# Nanobody substitutions against an Actinomycetes Zn-ribbon protein

The target was a nucleic-acid-binding protein containing a Zn-ribbon, from Actinomycetes.

Target sequence: MTYQGLLPDTHNVLTAPFWAATHERRLTAQRCSSCSVFRWPPSELCPECVSTAATWTQLAGTAEVWSYAVYHRSMHPAFTAVPYTVALLELPEGIRMYGAVVTSTGDADADGEVKIGDQVRAAFERTEDDVVLVRWIPSEEESALAAVQLEEQP

Starting nanobody, numbered sequentially along the chain: QVQLQESGGGLVQAGGSLRVSCAASGRTLSDFAVAWFRQAPGKEREFLAAMLGRRPYKYGDSVRGRFTISRDYAKNSVDLQLDGLRPEDTAVYYCAADREGFLSRPEKWYDYWGQGTQVTVSS

Here is the predicted structure of the unmutated complex.
């Protein structure tokens, strides 16, 4: 089963290390110990060399929007707030993942704020169930440089 | 470490507007995730809006399109503009702050709270 980034199954043995890392505000993926290839979704075998040895390795936490969809109706019971944007994101480590992109939620429609090729960065949202979700937010020029800071500069 | 104080509440007629403000002392609010909540009598606290750096992060469904969160750097405050007010918006409005750099919506993740400001909307 392909992991979609909107499926917070923290009980899965293959994905538990990913979820543990998000509590430390780290985005991680498996990197093959034999051939050094990153993979997503997690799997027991490297798709390149079939090695079983992998290390969960921190990613840069940046991505480019490869494709996206904006949902103006809730198409899933877990999403009651509309509109919401799900993107397929291309990471510099050579992997792709689906993720929710947080756009302006004011009175502006999200349709004009996400485009193919947009640069985004990971941010970490705490939930009531003590699960930390990954949210992708637009990389502003200064925000990309301050990914570890949540402060605004005056 | 930070002390929060809300202001700007009061009585307003339905359809009217108010601006509530959350001022901080001791530290700049730029060091914190900041959100607005409200609590009507007999109800749980409701998330209204949060800042994501310089931009709004999220609005609650009940207030989307009517309320606007913004930051005032000169006053070291985070403000919530309340437009199109309805009697069901009557509540104590609270600001809250969390210093750990997470995006947080549930109230349990906010360590610092103001005492609240009453907003009352008459029919």
């Amino acid at each position: 089963m392909t992991y979609q980034g909107l499926l917070p199954d923290t009980h899965n043995v293959l994905t538990a290390p990913f979820w543990a890392a998000t509590h430390e505000r780290r985005l991680t993926a498996q990197r093959c110990s034999s051939c050094s290839v990153f993979r997503w979704p997690p799997s027991e075998l490297c798709p390149e060399c079939v090695s079983t040895a992998a290390t969960w390795t921190q990613l840069a936490g940046t991505a480019e929007v490869w494709s996206y969809a904006v949902y103006h109706r809730s198409m899933h019971p877990a999403f009651t707030a509309v509109p919401y944007t799900v993107a397929l994101l291309e990471l510099p480590e050579g992997i792709r993942m689906y993720g929710a992109v947080v756009t302006s939620t004011g009175d502006a429609d999200a349709d004009g704020e996400v485009k193919i090729g947009d640069q985004v960065r990971a941010a970490f949202e705490r939930t009531e169930d003590d699960v930390v979700l990954v949210r992708w937010i637009p990389s502003e020029e200064e925000s990309a440089l301050a990914a570890v800071q949540l402060e605004e500069q005056p | 470490q930070v002390q929060l104080q809300e202001s700007g509440g009061g009585l307003v007629q339905a359809g009217g507007s108010l601006r509530v403000s959350c001022a901080a002392s001791g530290r700049t609010l730029s060091d914190f995730a900041v959100a607005w909540f409200r609590q009507a009598p007999g109800k749980e606290r409701e998330f209204l809006a949060a800042m994501l750096g310089r931009r709004p992060y999220k609005y609650g469904d009940s207030v989307r399109g009517r309320f606007t969160i913004s930051r005032d750097y000169a006053k070291n405050s985070v403000d919530l503009q309340l437009d199109g007010l309805r009697p069901e918006d009557t509540a104590v409005y609270y600001c809250a702050a969390d210093r750990e750099g997470f995006l947080s919506r549930p109230e349990k993740w906010y360590d610092y709270w103001g005492q609240g400001t009453q907003v009352t909307v008459s029919s």

All structures were computed, and the effect of each substitution was inferred from the predicted interface rather than measured.

## CDR2 aromatics and the CDR3 glycine

In round 1, Y57N scored far below the starting design. The binder's Tyr57, in CDR2, had rested against target Val102 and hydrogen-bonded to target Glu125. Asparagine is shorter and has no ring, so it probably could not fill the same role, although the variant gave no reliable pose in which to check this. Tyr57 was kept.

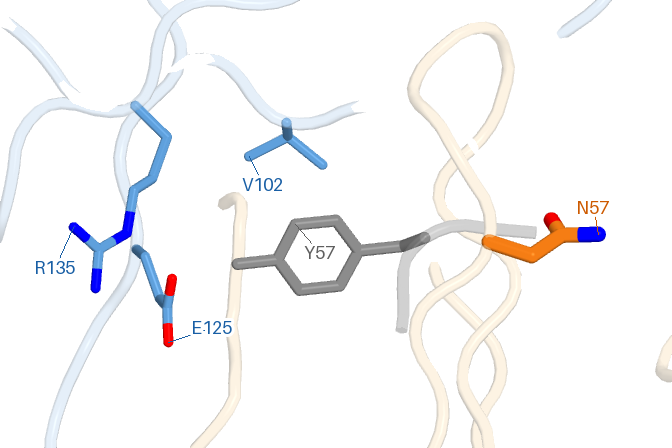
Y57N laid onto the starting pose, with the old side chain in gray, the new one in orange, and target Val102, Glu125 and Arg135 in blue. Throughout, dashed lines are the polar contacts of just the one model drawn; the text counts only contacts that most of the models share.

Round 2 tested G101V in CDR3, which was expected to reduce affinity sharply. The binder's Gly101 had only grazed target Arg25, and the valine variant could not be placed with confidence. A branched side chain may have crowded the site or disfavored a backbone conformation open to glycine. The starting design remained the current lead.

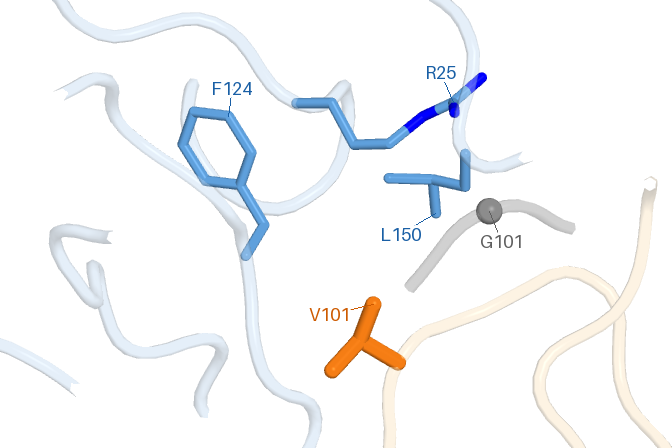
G101V laid onto the starting pose, near target Arg25, Phe124 and Leu150.

Y59N, in round 3, was predicted to be neutral and was not adopted. Tyr59 of CDR2 had packed against target Thr105, whereas asparagine only brushed Thr105 and Gly106. The pose shifted, bringing binder Pro56 onto target Ser104 while separating binder Leu52 from target Ile137 and binder Trp109 from target Asp130. The ring's contact with Thr105 appeared dispensable.

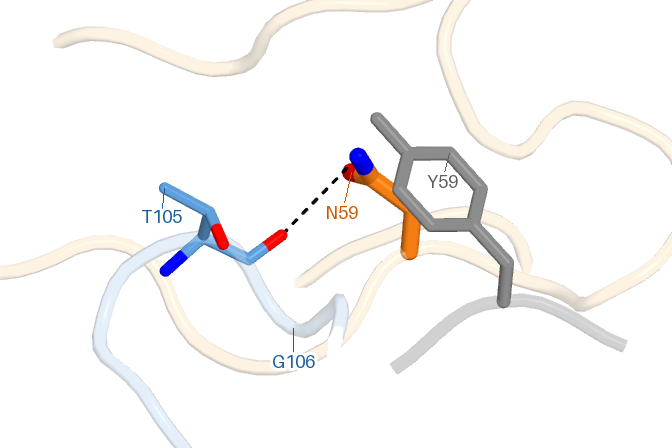
Y59N beside target Thr105 and Gly106.

With G101Y in round 4, the modelled interaction became much weaker, and glycine was retained. Its light contact with target Arg25 gave way to a complex with no dependable pose. Since both valine and tyrosine fared badly here, the CDR3 loop probably needed either the small size or the backbone freedom of glycine.

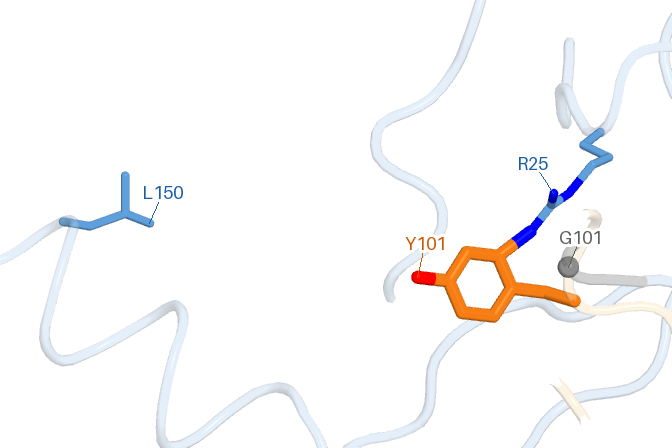
G101Y near target Arg25 and Leu150.

Round 5 introduced Y59H, which scored about level with the current lead and was set aside. Histidine traded the tyrosine's packing on target Thr105 for glancing contacts with Ser104, Thr105 and Gly106. In the shifted pose, binder Arg55 lay against target Ile137 and Glu140 but also approached the like-charged Arg121. Binder Leu52 lost its packing on target Ile137, as did binder Leu103 on target Phe124. Position 59 again seemed tolerant of a smaller polar residue.

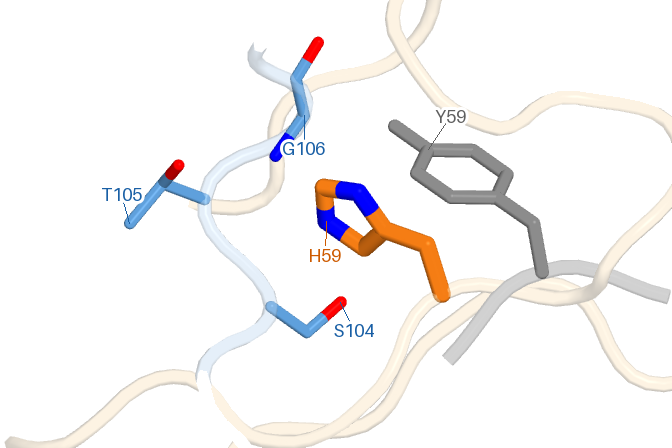
Y59H alongside target Ser104, Thr105 and Gly106.

## CDR3 along the target strand around Glu125

In round 6, R105E was predicted to be beneficial. The binder's Arg105 had formed a salt bridge with target Glu125, but it had also sat close to the positive charge of target Arg135. Glutamate made no persistent target contact, and binder Trp109 lost its packing on target Asp130.

No new contact accounted for the gain. One plausible reading was that repulsion from Arg135 had cost more than the salt bridge provided. The R105E variant became the current lead.

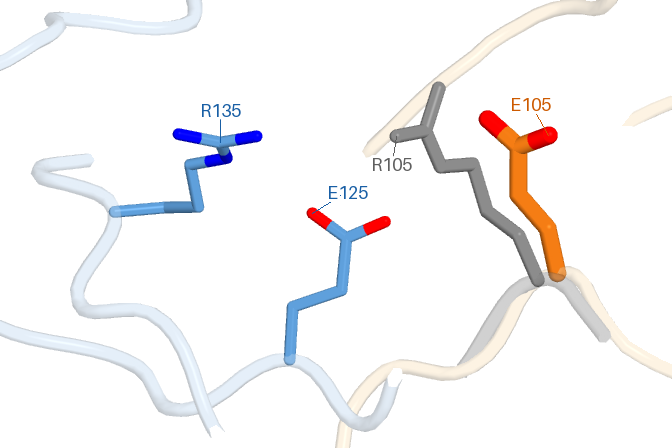
R105E with target Glu125 and Arg135.

F102Y, tried in round 7, scored below the current lead and was not carried forward. Phe102 of CDR3 had nestled among target His23, Arg25, Phe124, Arg126 and Val132. Tyrosine preserved most of this packing, but its contact with His23 became a hydrogen bond to the backbone. Burying a hydroxyl means stripping away its water, and in this pose the new bond may not have repaid that cost.

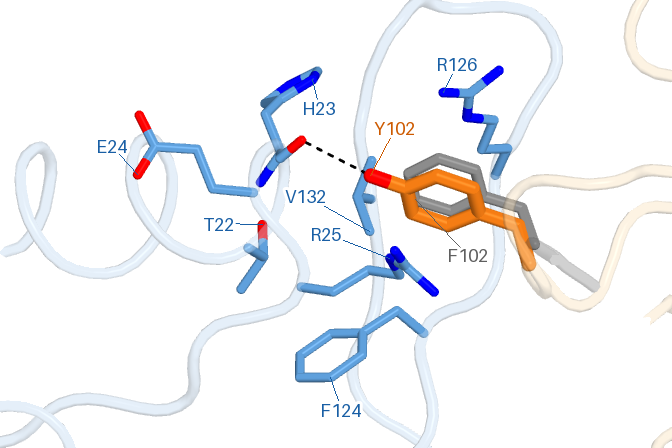
F102Y among target His23, Arg25, Phe124, Arg126 and Val132.

## CDR2 and the surface around target Ile137

The G53Y variant of round 8 was predicted to bind far more weakly, so glycine stayed. The binder's Gly53 had made only marginal contact with target Glu140, and no trustworthy pose emerged with tyrosine. The contacts did not explain the loss, though a bulky ring could have distorted CDR2 or obstructed its approach.

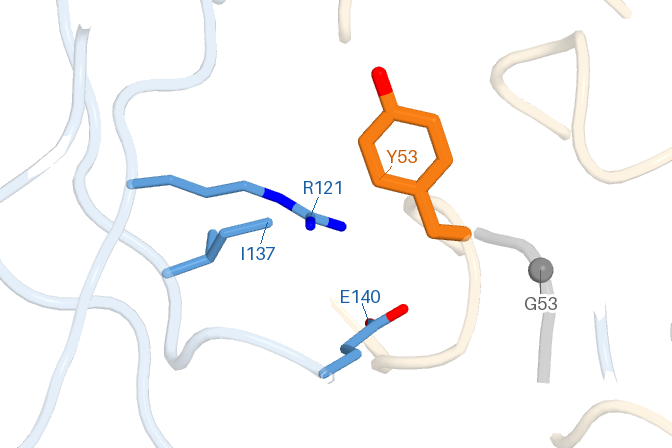
G53Y near target Arg121, Ile137 and Glu140.

Round 9 brought R55F, which was expected to enhance affinity. The binder's Arg55 had lain against target Pro138 and Glu140. Phenylalanine kept the Pro138 contact and spread across target Val102, Thr103, Ser104 and Ile137. With its valine, isoleucine and proline, this patch probably suited a nonpolar ring better than a flexible, charged side chain.

Elsewhere, binder Glu105 gained packing on target Thr2, and a salt bridge between binder Lys108 and target Glu128 was lost. The current lead now carried R55F/R105E.

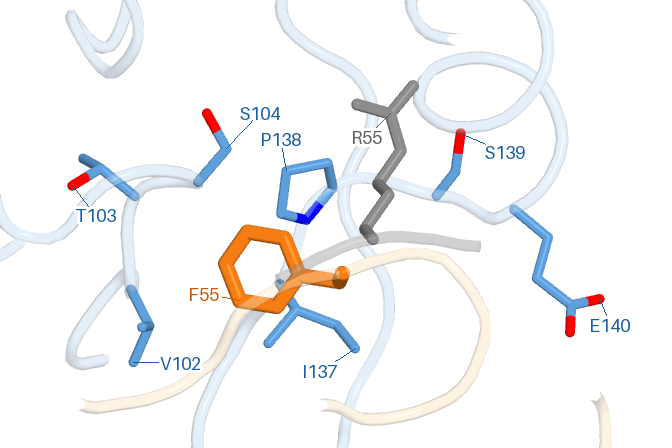
R55F with target Val102, Thr103, Ser104, Ile137, Pro138 and Glu140.

The modelled interaction weakened with F55L in round 10. Leucine still reached target Ser104 and Ile137, but not Val102, Thr103 or Pro138. The pose moved, and binder Glu105 came away from target Thr2. Hydrophobic character alone seemed insufficient, with the breadth of the ring likely needed to cover the patch. Phe55 was retained.

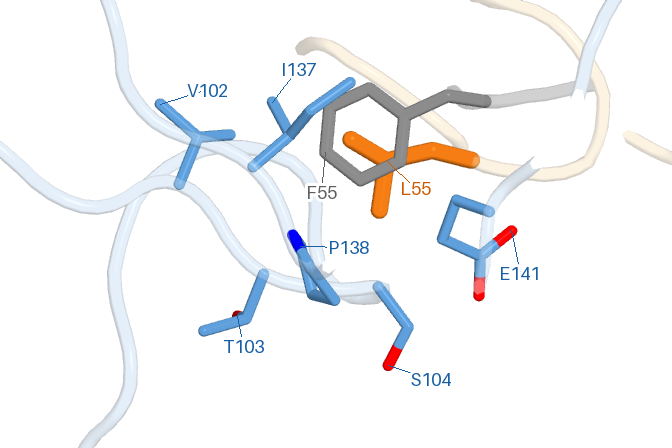
F55L with target Val102, Thr103, Ser104, Ile137 and Pro138.

## The CDR3 strand pairing and nearby loop positions

In round 11, L103I was predicted to be neutral. Leu103 of CDR3 had made backbone-to-backbone hydrogen bonds with target Phe124 and Arg126 while packing against Ala123, Phe124, Glu125 and Arg135. Isoleucine preserved the hydrogen bonds but packed only on Glu125.

Meanwhile, binder Tyr57 reached target Ile137, binder Lys58 formed a salt bridge with target Glu125, and binder Trp109 regained target Asp130. Either these contacts compensated, or the backbone pairing mattered more than the exact shape of the side chain. The current lead kept leucine.

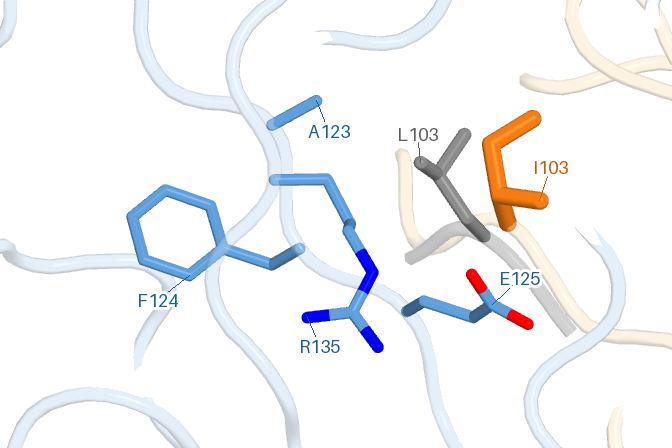
L103I against target Ala123, Phe124, Glu125 and Arg135.

P56R scored far below the current lead in round 12 and was dropped. Pro56 of CDR2 had only skimmed target Thr103 and Ser104, and the placement of the arginine variant was uncertain. Such light contacts hardly explained so large a loss. Proline restricts the backbone and may have held the neighboring Phe55 in position, or arginine may simply have been too large.

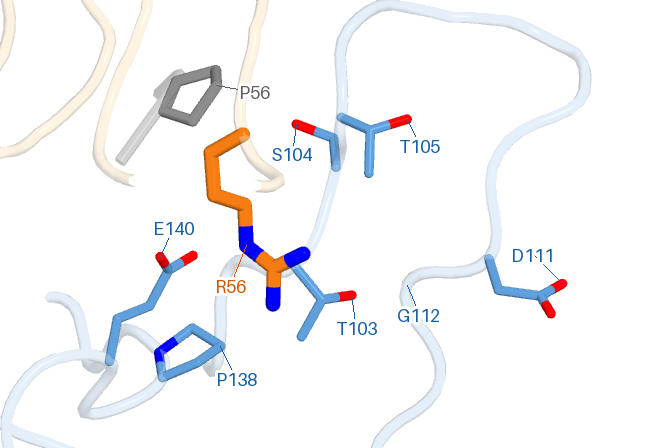
P56R near target Thr103, Ser104, Thr105, Asp111 and Pro138.

Round 13 reversed a CDR3 charge with E105K, which was predicted to be deleterious. In the current lead, binder Glu105 had hydrogen-bonded to the backbone of target Met1 and packed against Met1 and Thr2. Lysine merely grazed target Arg126. Binder Asp98 also lost its salt bridge to Arg126, and binder Tyr57 its packing on target Glu125.

Glutamate had now scored above both arginine and lysine, which suggested that a positive charge was unwelcome near the target's arginines. Glu105 stayed.

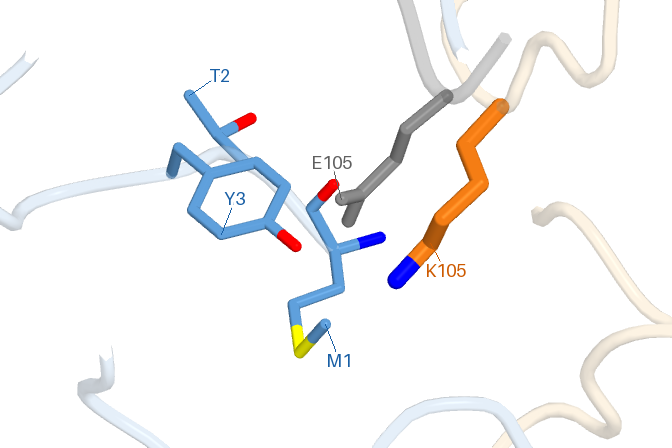
E105K beside target Met1, Thr2 and Tyr3.

Y57L, in round 14, was expected to reduce affinity and was not kept. The binder's Tyr57 had contacted target Val102 and Glu125, hydrogen-bonding to the latter, whereas leucine settled on target Ile137. As the pose shifted, binder Phe55 slid from target Val102 and Ile137 toward Ser139 and Glu140. Binder Arg54 also met Glu140, and binder Leu103 left target Ala123.

Neither a small polar residue nor an aliphatic one had matched tyrosine here. Its combination of reach, ring and hydroxyl may have helped to seat CDR2.

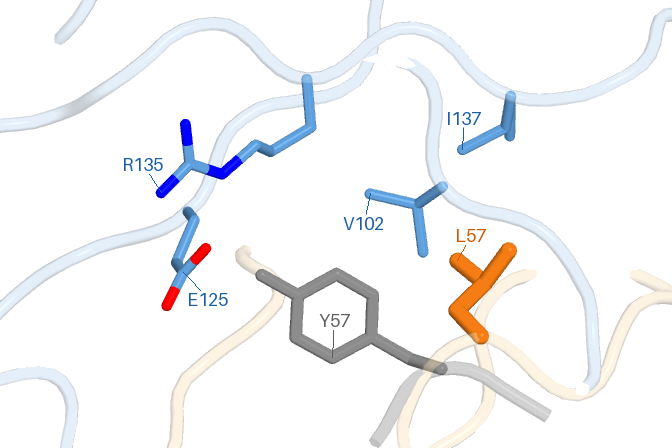
Y57L with target Val102, Glu125, Arg135 and Ile137.

## CDR3 around target Arg25

Round 15 applied F102Y to the R55F/R105E design, and the variant was predicted to bind more tightly. As in round 7, the binder's tyrosine exchanged packing on target His23 for a hydrogen bond to its backbone, while staying against Arg25, Phe124, Arg126 and Val132. This time it also hydrogen-bonded to Arg25. The pose shifted, so that binder Glu100 packed on Arg25 and binder Arg54 gained packing and a backbone hydrogen bond with target Glu140. Binder Tyr57 lost its contacts with target Val102 and Glu125.

The same substitution had scored below its parent in round 7, and the two parents differed only by R55F. Phe55 may have allowed a pose in which the hydroxyl was better satisfied, an example of one loop changing what suits another. The current lead became R55F/F102Y/R105E.

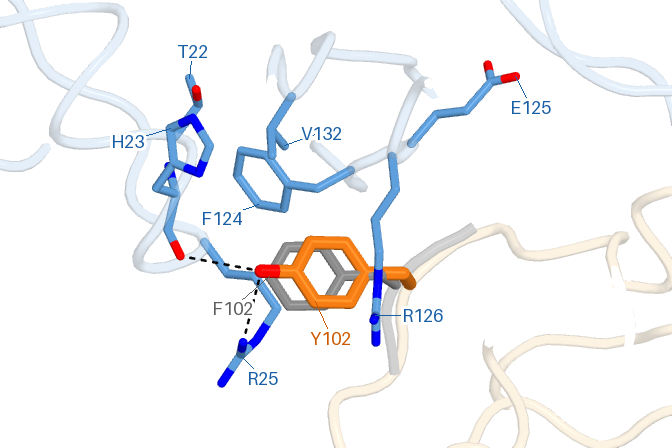
F102Y with target His23, Arg25, Phe124, Glu125, Arg126 and Val132.

With E100D in round 16, the modelled interaction was essentially unchanged. Like the binder's Glu100, aspartate engaged target Arg25 through a backbone hydrogen bond, packing and a salt bridge. It added a salt bridge to target Arg126 without evident benefit, perhaps because binder Asp98 already paired with that arginine. Glu100 was kept.

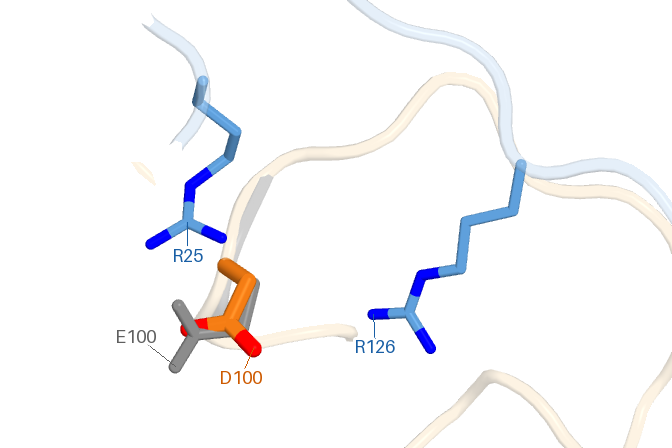
E100D with target Arg25 and Arg126.

## The whole interface

The best design overall was R55F/F102Y/R105E, which scored far above the starting nanobody and had a confidently predicted interface.

Final sequence: QVQLQESGGGLVQAGGSLRVSCAASGRTLSDFAVAWFRQAPGKEREFLAAMLGRFPYKYGDSVRGRFTISRDYAKNSVDLQLDGLRPEDTAVYYCAADREGYLSEPEKWYDYWGQGTQVTVSS

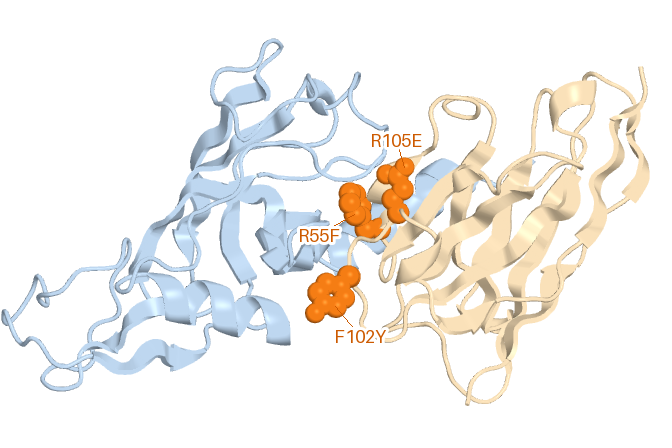
The final complex, with the target in pale blue, the binder in pale orange and the R55F/F102Y/R105E side chains as orange spheres.

The predictions favored a CDR3 that paired its backbone with the target strand at Phe124, using leucine or isoleucine at binder position 103. Beside it, an aromatic ring at position 102 filled the site lined by target Arg25, Phe124, Arg126 and Val132, with tyrosine preferred over phenylalanine only once Phe55 was present. Acidic binder residues suited this arginine-rich surface: Asp98 paired with Arg126, either acid at position 100 paired with Arg25, and glutamate was preferred at 105. Binder Lys108 and Trp109 contacted target Glu128 and Arg126, respectively, but like Asp98 they were never varied.

In CDR2, the predictions favored a broad aromatic side chain at position 55, covering the target patch from Val102 to Ser104 together with Ile137 and Pro138. The neighboring binder Arg54, also never varied, paired with target Glu140. Tyrosine was the best residue tried at binder position 57, although its contacts were absent from the final pose, and position 59 tolerated asparagine or histidine. The binder changes to avoid were a positive charge at 105, the smaller side chains tried at 55 and 57, and bulky replacements for Gly53, Pro56 or Gly101, which had little contact with the target but probably gave the loops their shape and clearance.